# Tuning a nanobody's side chains against a wasp protein

The target was elongation of very long chain fatty acids protein 4-like from Cynipoidea, possibly just one domain of it.

Target sequence: MGLTETYNYYYHEVADPRVKNWPLMGDPWPTLLIIASYLYFVFQYGPQFMKNRPAYELKTFIQFYNLFQVFANAYIVSEFLAVYPDATALRCVTSDPSWNPDAVRALKACYCVTLLKIVDLIETGLFVLRKKKNQISFLHVYHHISTLHFSLALTRYYGGGMAVLYPALNCAVHVTMYSYYFLSSIEGIKEVVHPIKRYITMIQMVQFIFMMLHTLVSLKPSCNFPKLPPCLLFGNLLFNFYLFYNFYKKAYSDPKKTKKGLRDSI

Starting nanobody, numbered sequentially along the chain: QVQLVESGGGLVQAGGSLRLSCAASGSTFSLSNVGWYRQAPGKQRELVAAISGLGQTAYADSVKGRFTLSRDNAKNTVYLQMNSLKPEDTAVYYCNVLDDDEYWGQGTQVTVSS

Folding the sequences together gives this model.
């Protein structure tokens, strides 16, 4: 196949027809523009714009952003639990391709995950505007871009079944994370919740391990789930775990590094 | 538009097996989502199994564990393997693209005797 035929086959012909008319799902170009704009702002325009300006505080906006994230992630978790209430996503269950209301509900939840991963990019912009350049790490940028790409693949190709465990667990962990961030931004409460910080980091690492174990269920010969996507996801999860573990060692196992926050890891 | 032709029906005793075929035709191989439906006399047509272009499957509760849906994209064909057949499975079986309700083939008759 030529390049044009390969693109049309994988991007249009095998993609889920139920989502083709949803914003961002029909063509790759809007998402690529968003990513390109994100990278340009973070590494070029934003730092230049802020060069001769004092860091913005943005305390009230960040509090609302964190609270929005708590409710948005909780909403998505509730939608996945409504469709898969008895932990059926832990078993080998493939996506229902029909227009069954439950199948479409799960697919819409996957779409909300993709939209939310785009909203997550705002966090890096906040670091730029607050002049927190050392919080803009390779881990931070890679994690955001890779999770956006995998959430797009989920919605376009695997929107339902056992694959929903990944965003459901991620969103559940994010409810905990953003609740912590919101509480830590309130005067007087910050000192009370600060000891919990390393456990938030630990939950995130446990998340990656559990997700990697879940990909092994889909790789079993008895499971009829396509094998290439879980292999790619396992590799990405392992790479994210490696980056995150190195961050954790530097932040919490070295006494000289215990002051650095975990926020830039997600 | 993909044109779908059903085959493989017949008469079988309870507990027996049949394999239905849904052959797709058109200009090139279509990787559309395909569903198998059945319609018993006096009842509405119901979806019993669905398969995506990537091979992901879903089944109605009444057939789960007994029916297996597969596809062979090289032959442009979808197969419904029906095992442990019951008299309640007696119906005309149709295959169709899941996002299109307007075109239906002749179907294939499945009759399960007790």
């Amino acid at each position: 196949m030529g390049l044009t035929e390969t693109y049309n086959y994988y991007y249009h012909e095998v993609a889920d027809p139920r989502v083709k008319n949803w914003p961002l799902m029909g063509d790759p170009w809007p998402t690529l523009l968003i990513i390109a704009s994100y990278l340009y702002f973070v590494f070029q325009y934003g730092p230049q714009f802020m060069k001769n300006r004092p860091a913005y505080e943005l305390k009230t906006f960040i509090q609302f952003y964190n609270l929005f994230q708590v409710f948005a992630n909780a909403y998505i978790v509730s939608e996945f639990l409504a469709v898969y209430p008895d932990a059926t996503a832990l078993r080998c269950v493939t996506s229902d391709p029909s227009w069954n209301p439950d199948a479409v509900r799960a697919l819409k939840a996957c779409y909300c995950v993709t939209l939310l991963k785009i909203v997550d990019l705002i966090e890096t912009g906040l670091f730029v505007l607050r002049k927190k350049k050392n919080q803009i790490s390779f881990l931070h940028v890679y994690h955001h871009i890779s999770t956006l790409h995998f959430s797009l693949a989920l919605t376009r190709y695997y929107g339902g079944g056992m694959a929903v465990l990944y965003p459901a667990l991620n969103c559940a962990v994010h409810v905990t994370m953003y609740s912590y961030y919101f509480l830590s931004s309130i005067e007087g409460i910050k000192e009370v919740v600060h000891p919990i910080k390393r456990y938030i980091t630990m939950i995130q690492m446990v998340q990656f391990i559990f997700m990697m174990l879940h990909t092994l269920v889909s790789l079993k010969p008895s499971c009829n789930f396509p094998k290439l996507p879980p292999c790619l996801l396992f590799g990405n999860l392992l790479f994210n775990f490696y980056l995150f573990y190195n961050f954790y060692k530097k932040a919490y196992s070295d006494p000289k590094k215990t002051k650095k926050g975990l926020r830039d890891s997600i | 538009q993909v044109q779908l032709v059903e085959s493989g029906g017949g008469l079988v005793q309870a507990g027996g097996s049949l394999r239905l075929s849904c052959a797709a035709s058109g200009s090139t191989f279509s990787l559309s989502n395909v569903g198998w439906y059945r319609q018993a006399p006096g009842k509405q047509r119901e979806l019993v199994a669905a398969i995506s272009g990537l091979g992901q499957t879903a089944y109605a509760d009444s057939v789960k564990g007994r029916f297996t849906l597969s596809r062979d994209n090289a032959k442009n064909t979808v197969y419904l393997q029906m095992n442990s057949l019951k008299p309640e499975d007696t119906a005309v079986y149709y295959c169709n693209v899941l996002d299109d309700d307007e075109y239906w083939g002749q179907g294939t008759q499945v009759t399960v005797s007790s």

All structures and changes in binding were computed, and none was measured.

## 1. Gln56His + Thr57Arg + Leu98Tyr

Against the starting design, Gln56His + Thr57Arg + Leu98Tyr was predicted to bind far worse. The binder's Gln56 and Thr57, in CDR2, had hydrogen-bonded to the target's Thr94, Ser95, Tyr157 and Asn224, while Leu98 in CDR3 lay against target Pro97. The candidate could not be placed reliably, perhaps because bulkier side chains disrupted that polar network.

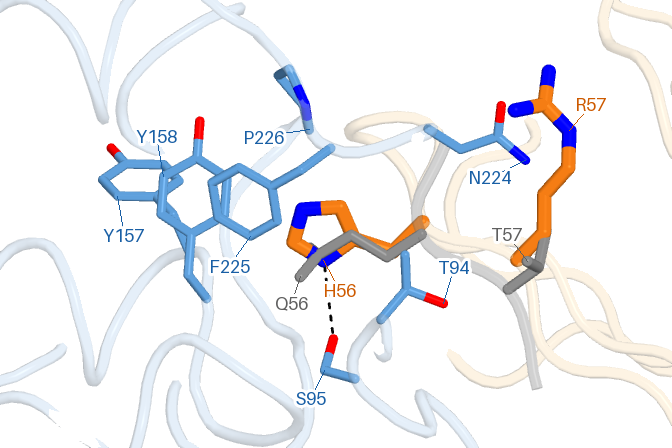
Gln56His and Thr57Arg near target Thr94, Tyr157 and Asn224, with old side chains gray, new ones orange and target residues blue. Only one of the repeated predictions is pictured each time, with dashes for its possible hydrogen bonds; only those that persist from model to model count as bonds in the text.

## 2. Asn33Phe + Ile51Leu + Leu54Pro

For Asn33Phe + Ile51Leu + Leu54Pro, the predicted outcome was a loss of affinity. Asn33 in CDR1 had rested on target Pro17, and Ile51 only grazed Pro97. Leu54 had nestled among the target's Val14, Tyr157 and Tyr158. Proline may have distorted CDR2, but no dependable complex emerged to show it.

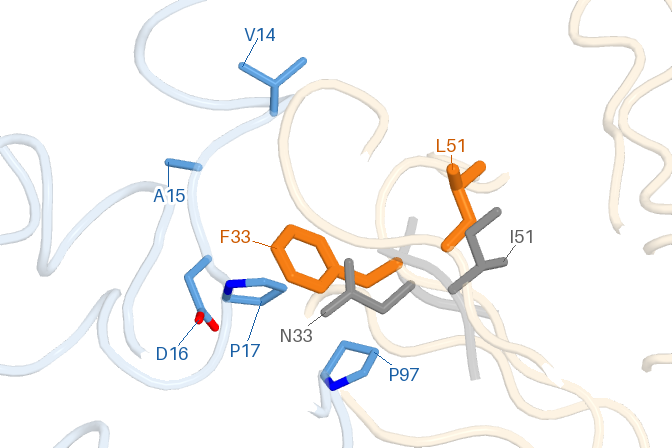
Asn33Phe and Ile51Leu near target Pro17 and Pro97.

## 3. Ala58Gly + Leu98Met

If Ala58Gly + Leu98Met were made, binding would probably improve. Both positions loosened their contacts, with target Asp96 and Pro97 respectively, and Thr57 lost its bond to Thr94. However, the binder's Asn33 gained hydrogen bonds to the backbone of target Glu13 and Ala15, and framework Leu47 met target Ser98. The benefit may have come from the nanobody settling differently. This became the best design so far.

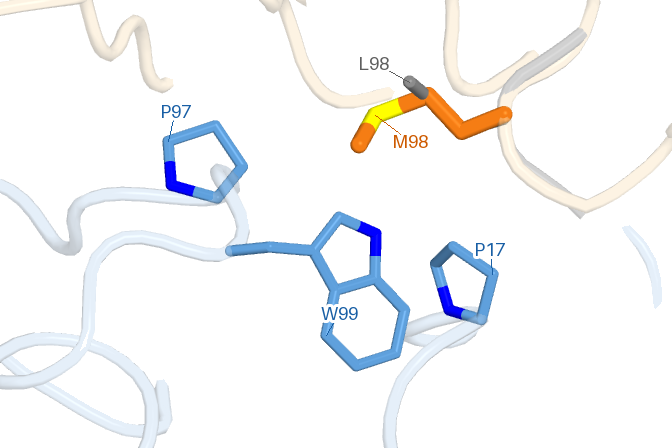
Leu98Met near target Pro17, Pro97 and Trp99, with the old binder laid onto the new pose.

## 4. Leu54Glu + Tyr59Thr

Once Leu54Glu + Tyr59Thr was introduced, the nanobody became a much weaker binder in the prediction. Tyr59 had only brushed target Asn100, whereas Leu54 occupied the largely hydrophobic patch of Val14, Tyr157 and Tyr158. The candidate's position was uncertain, but burying a carboxylate there would plausibly be costly.

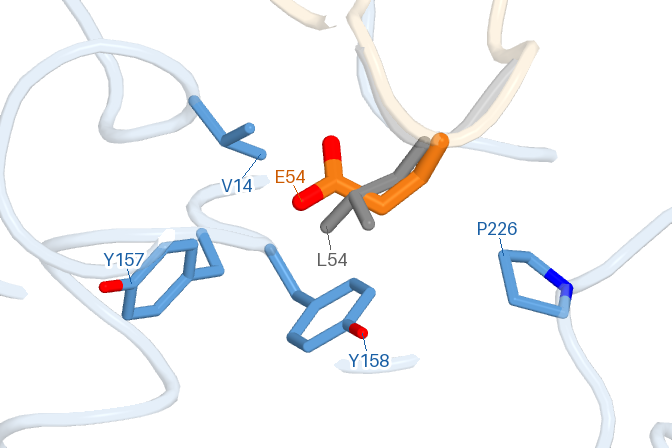
Leu54Glu near target Val14, Tyr157 and Tyr158, with the variant laid onto the earlier pose.

## 5. Thr28Val + Leu31Phe

With Thr28Val + Leu31Phe, computed affinity fell far below that of the best design so far. In CDR1, Thr28 had skimmed target Met1, and the backbone of Leu31 had hydrogen-bonded to Tyr9. No trustworthy arrangement was found, and these modest contacts did not explain so large a loss.

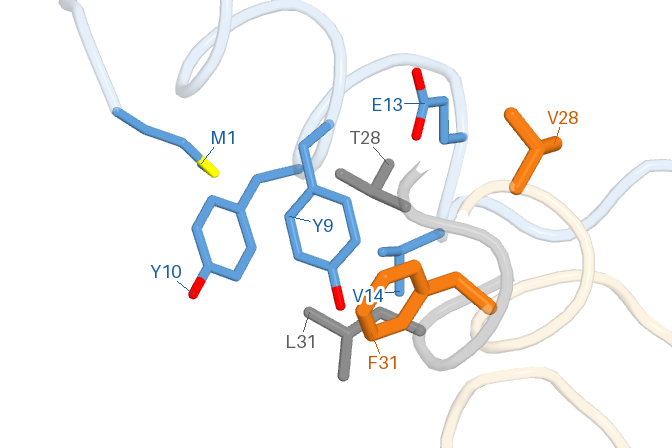
Thr28Val and Leu31Phe near target Met1 and Tyr9.

## 6. Asn33Val + Leu54Tyr

In silico, Asn33Val + Leu54Tyr lowered affinity sharply. Asn33 had been hydrogen-bonding to the target backbone from Glu13 to Ala15, which a valine side chain cannot do. Tyrosine put a ring where Leu54 met target Tyr157 and Tyr158. With no reliable complex, the two effects could not be separated.

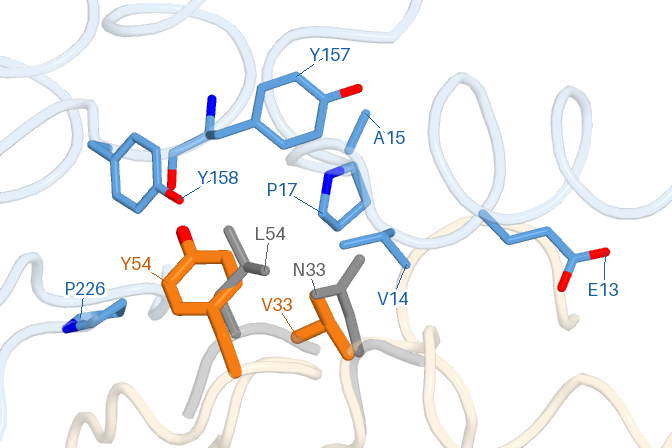
Asn33Val and Leu54Tyr near target Glu13 to Ala15 and Tyr158, with the variant laid onto the earlier pose.

## 7. Asn33Tyr + Met98Leu + Asp99Lys

Asn33Tyr + Met98Leu + Asp99Lys was predicted to bind worse than the best design so far. Tyr33 leaned on target Asp16, Pro17 and Pro97 but gave up the backbone hydrogen bonds. The binder's Asp99 had formed a salt bridge with target Lys20, and lysine turned that into an encounter between like charges. Either change could have hurt, while Leu98 made only light contact, as methionine had.

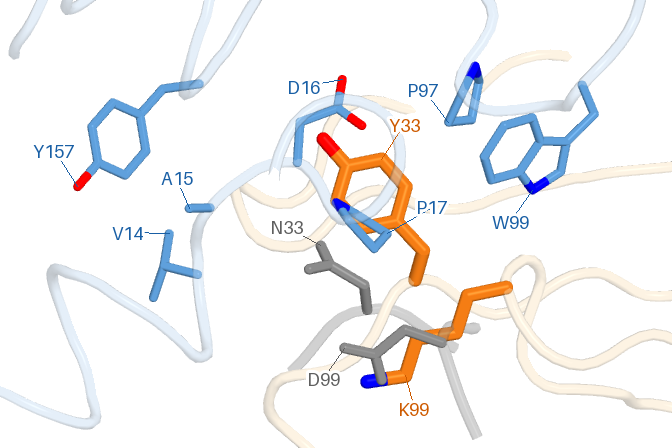
Asn33Tyr and Asp99Lys near target Asp16, Pro17 and Trp99.

## 8. Ser32Glu + Ala50Leu

The forecast for Ser32Glu + Ala50Leu was a large loss of affinity. Ser32 had sat at the edge of target Tyr9 and Glu13, and Ala50 directly against Pro97. The candidate found no convincing fit. Glutamate may have been repelled by Glu13, or leucine may have crowded the proline.

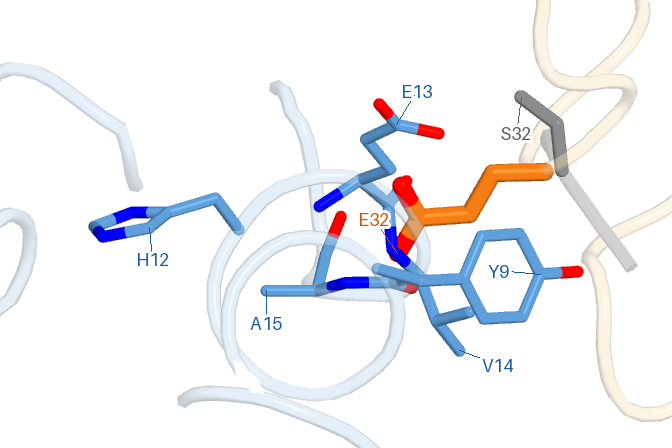
Ser32Glu near target Tyr9 and Glu13, with the variant laid onto the earlier pose.

## 9. Leu31Phe + Asn33Ser

Making Leu31Phe + Asn33Ser would be expected to compromise binding severely. The modelled complex was unreliable. Serine is polar but probably too short to reproduce Asn33's bonds to the target backbone. Phe31, at the position that bonded to target Tyr9, had also appeared in candidate 5 and could have shared the blame.

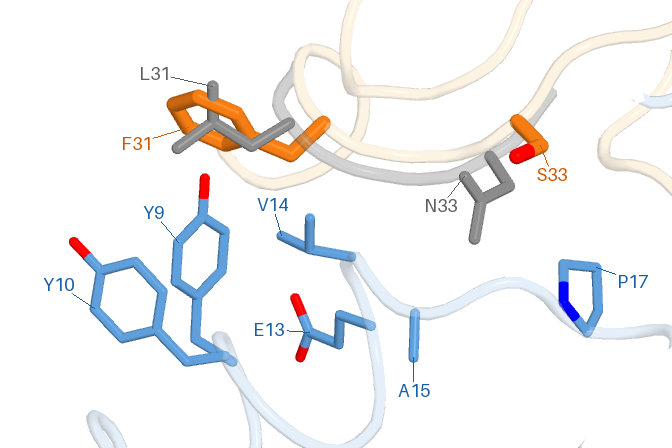
Leu31Phe and Asn33Ser near target Tyr9 and Glu13 to Ala15.

## 10. Gln56Tyr + Met98Val

With Gln56Tyr + Met98Val in place, the modelled nanobody became a far weaker binder. Met98 had been marginal, but Gln56 had pressed against target Thr94 and bonded to the backbone of Tyr157. As with histidine earlier, the placement became uncertain, suggesting that a ring could not stand in for the flexible amide.

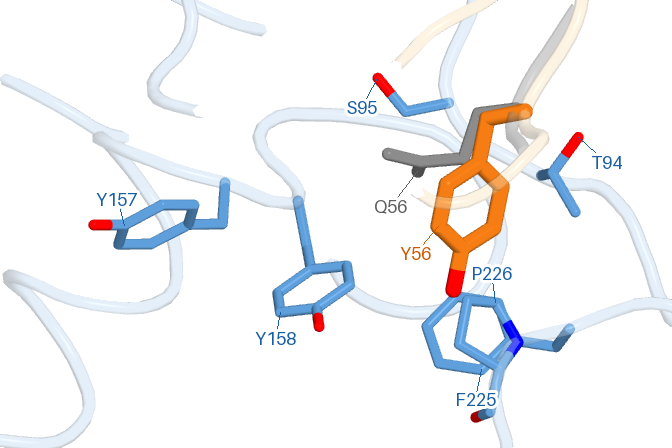
Gln56Tyr near target Thr94 and Tyr157, with the variant laid onto the earlier pose.

## 11. Leu31Val + Leu54Tyr + Met98Leu

The candidate carrying Leu31Val + Leu54Tyr + Met98Leu showed increased predicted affinity. Tyr54 kept contact with target Val14 and Tyr158 and reached Pro226, and Leu98 settled against Pro17 and Trp99. Val31 drew away from the target, but the binder's Ser30 took over the bond to Tyr9, Phe29 met Glu5 and Ser32 met Val14. Gln56 lost its bond to Tyr157.

All three replacements were carried forward. Tyr54 and Leu98 had earlier appeared in weaker candidates that also replaced Asn33, which hinted that losing the asparagine had been the problem.

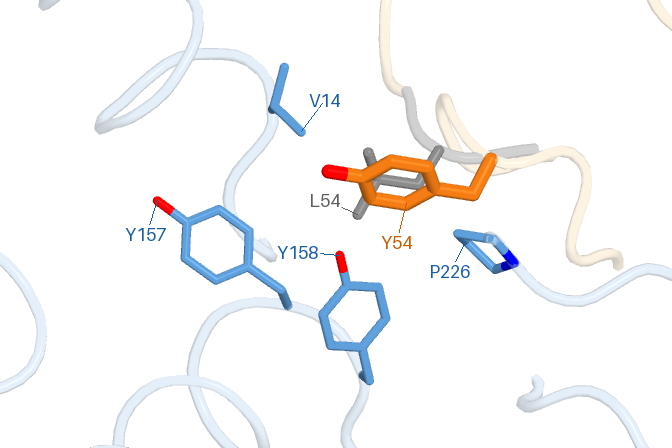
Leu54Tyr among target Val14, Tyr157, Tyr158 and Pro226.

## 12. Phe29Tyr + Asp99Gly

Phe29Tyr + Asp99Gly raised the computed affinity. Tyr29 preserved the ring's contacts with target Met1, Glu5, Thr6, Tyr9 and Tyr10, and added a hydrogen bond to Thr6. Gly99 largely gave up the aspartate's contact with target Pro17 and Trp99. The new hydroxyl was a plausible source of the gain, though it was not tested alone. Both replacements entered the best design so far.

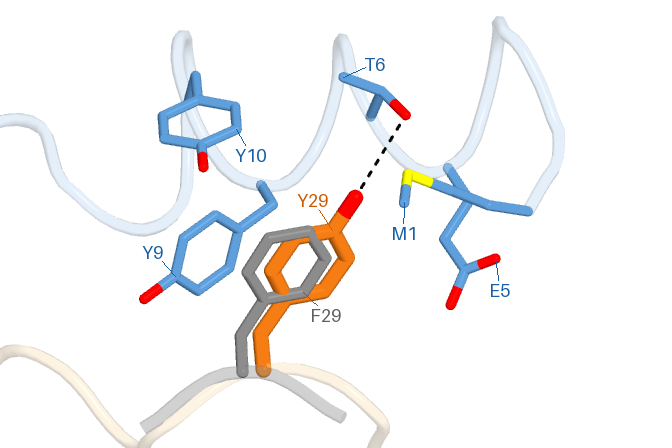
Phe29Tyr against target Met1, Glu5, Thr6, Tyr9 and Tyr10.

## 13. Ile51Gln + Leu98Asp + Gly99Thr

Compared with the best design so far, Ile51Gln + Leu98Asp + Gly99Thr was predicted to be much worse. Ile51 and Gly99 had been peripheral, but Leu98 had lain against the target's Pro17, Pro97 and Trp99. No credible complex formed, possibly because aspartate was poorly suited to those nonpolar rings.

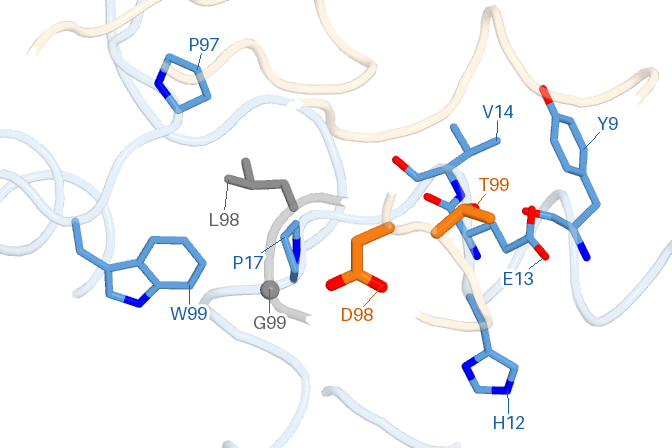
Leu98Asp and Gly99Thr near target Pro17, Pro97 and Trp99, with the variant laid onto the earlier pose.

## 14. Thr28Ile + Tyr29Phe + Asn33Tyr

Thr28Ile + Tyr29Phe + Asn33Tyr brought a steep loss of predicted affinity. Tyr33 again traded backbone hydrogen bonds for contact with target Asp16, Pro17 and Pro97. Neither Ile28 nor Phe29 engaged the target consistently, and Ser30 lost its bond to Tyr9. Since Phe29 had fitted well before, its companions may have displaced CDR1.

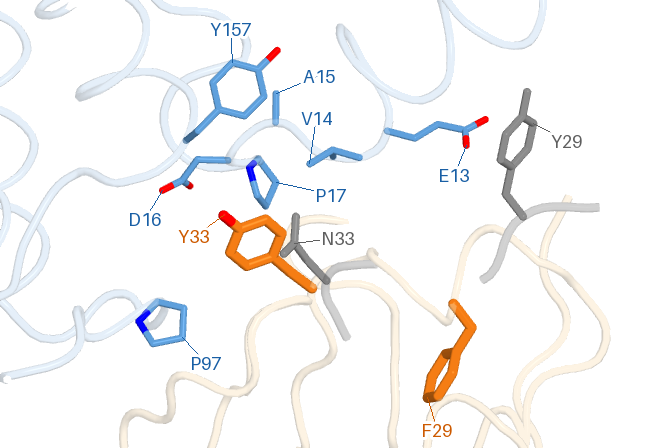
Tyr29Phe and Asn33Tyr, with target Glu13 to Pro17 and Pro97.

## 15. Gly58Ser + Gly99Ser

If Gly58Ser + Gly99Ser were introduced, binding would probably be greatly impaired. Ser58 gained a hydrogen bond to target Asp96, while Ser99 only grazed target Trp99. Despite some added packing elsewhere, Tyr29, Ser30 and Asn33 lost bonds to the target's Thr6, Tyr9 and Val14, respectively. One new bond apparently could not offset a loosened CDR1.

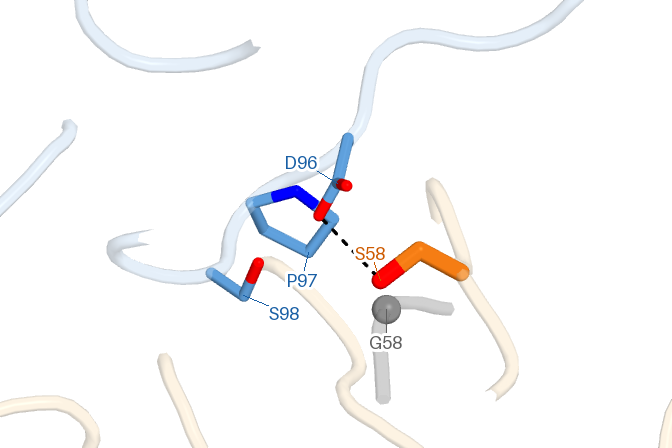
Gly58Ser beside target Asp96, Pro97 and Ser98.

## What the predictions favored

Candidate 12 was the best overall, with a confidently modelled interface and far better predicted binding than the start. It carried Phe29Tyr + Leu31Val + Leu54Tyr + Ala58Gly + Asp99Gly.

Final sequence: QVQLVESGGGLVQAGGSLRLSCAASGSTYSVSNVGWYRQAPGKQRELVAAISGYGQTGYADSVKGRFTLSRDNAKNTVYLQMNSLKPEDTAVYYCNVLGDDEYWGQGTQVTVSS

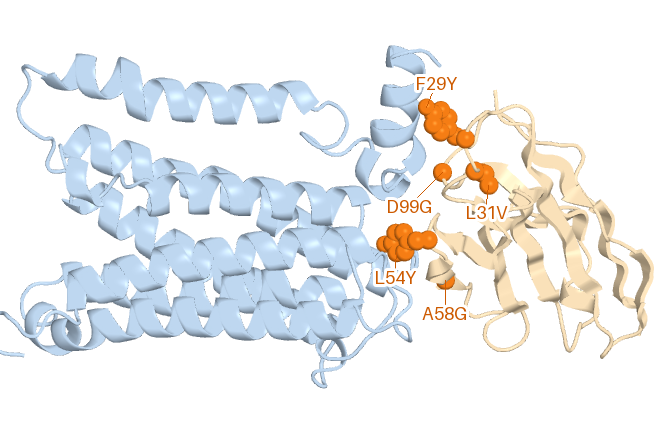
The final complex, with the target pale blue, the binder pale orange and side chains that differ from the start as orange spheres.

Because replacements came in groups, each preference is an inference. In CDR1, the predictions favored Tyr29 against the target's N-terminal helix, Ser30's backbone bonded to Tyr9, and the amide of Asn33 holding the backbone of Glu13 to Ala15. In CDR2, they favored Tyr54 beside target Tyr158 and Pro226, flexible Gln56 at Thr94 and Ser95, and small residues at positions 50 and 58. In CDR3, hydrophobic Leu98 suited target Pro17, Pro97 and Trp99, with glycine following it.

The predictions argued against replacing Asn33, placing rings at binder positions 31 or 56, and adding side chains at both Gly58 and Gly99. They also disfavored acidic residues at positions 32, 54 and 98, and a positive charge facing the target's Lys20.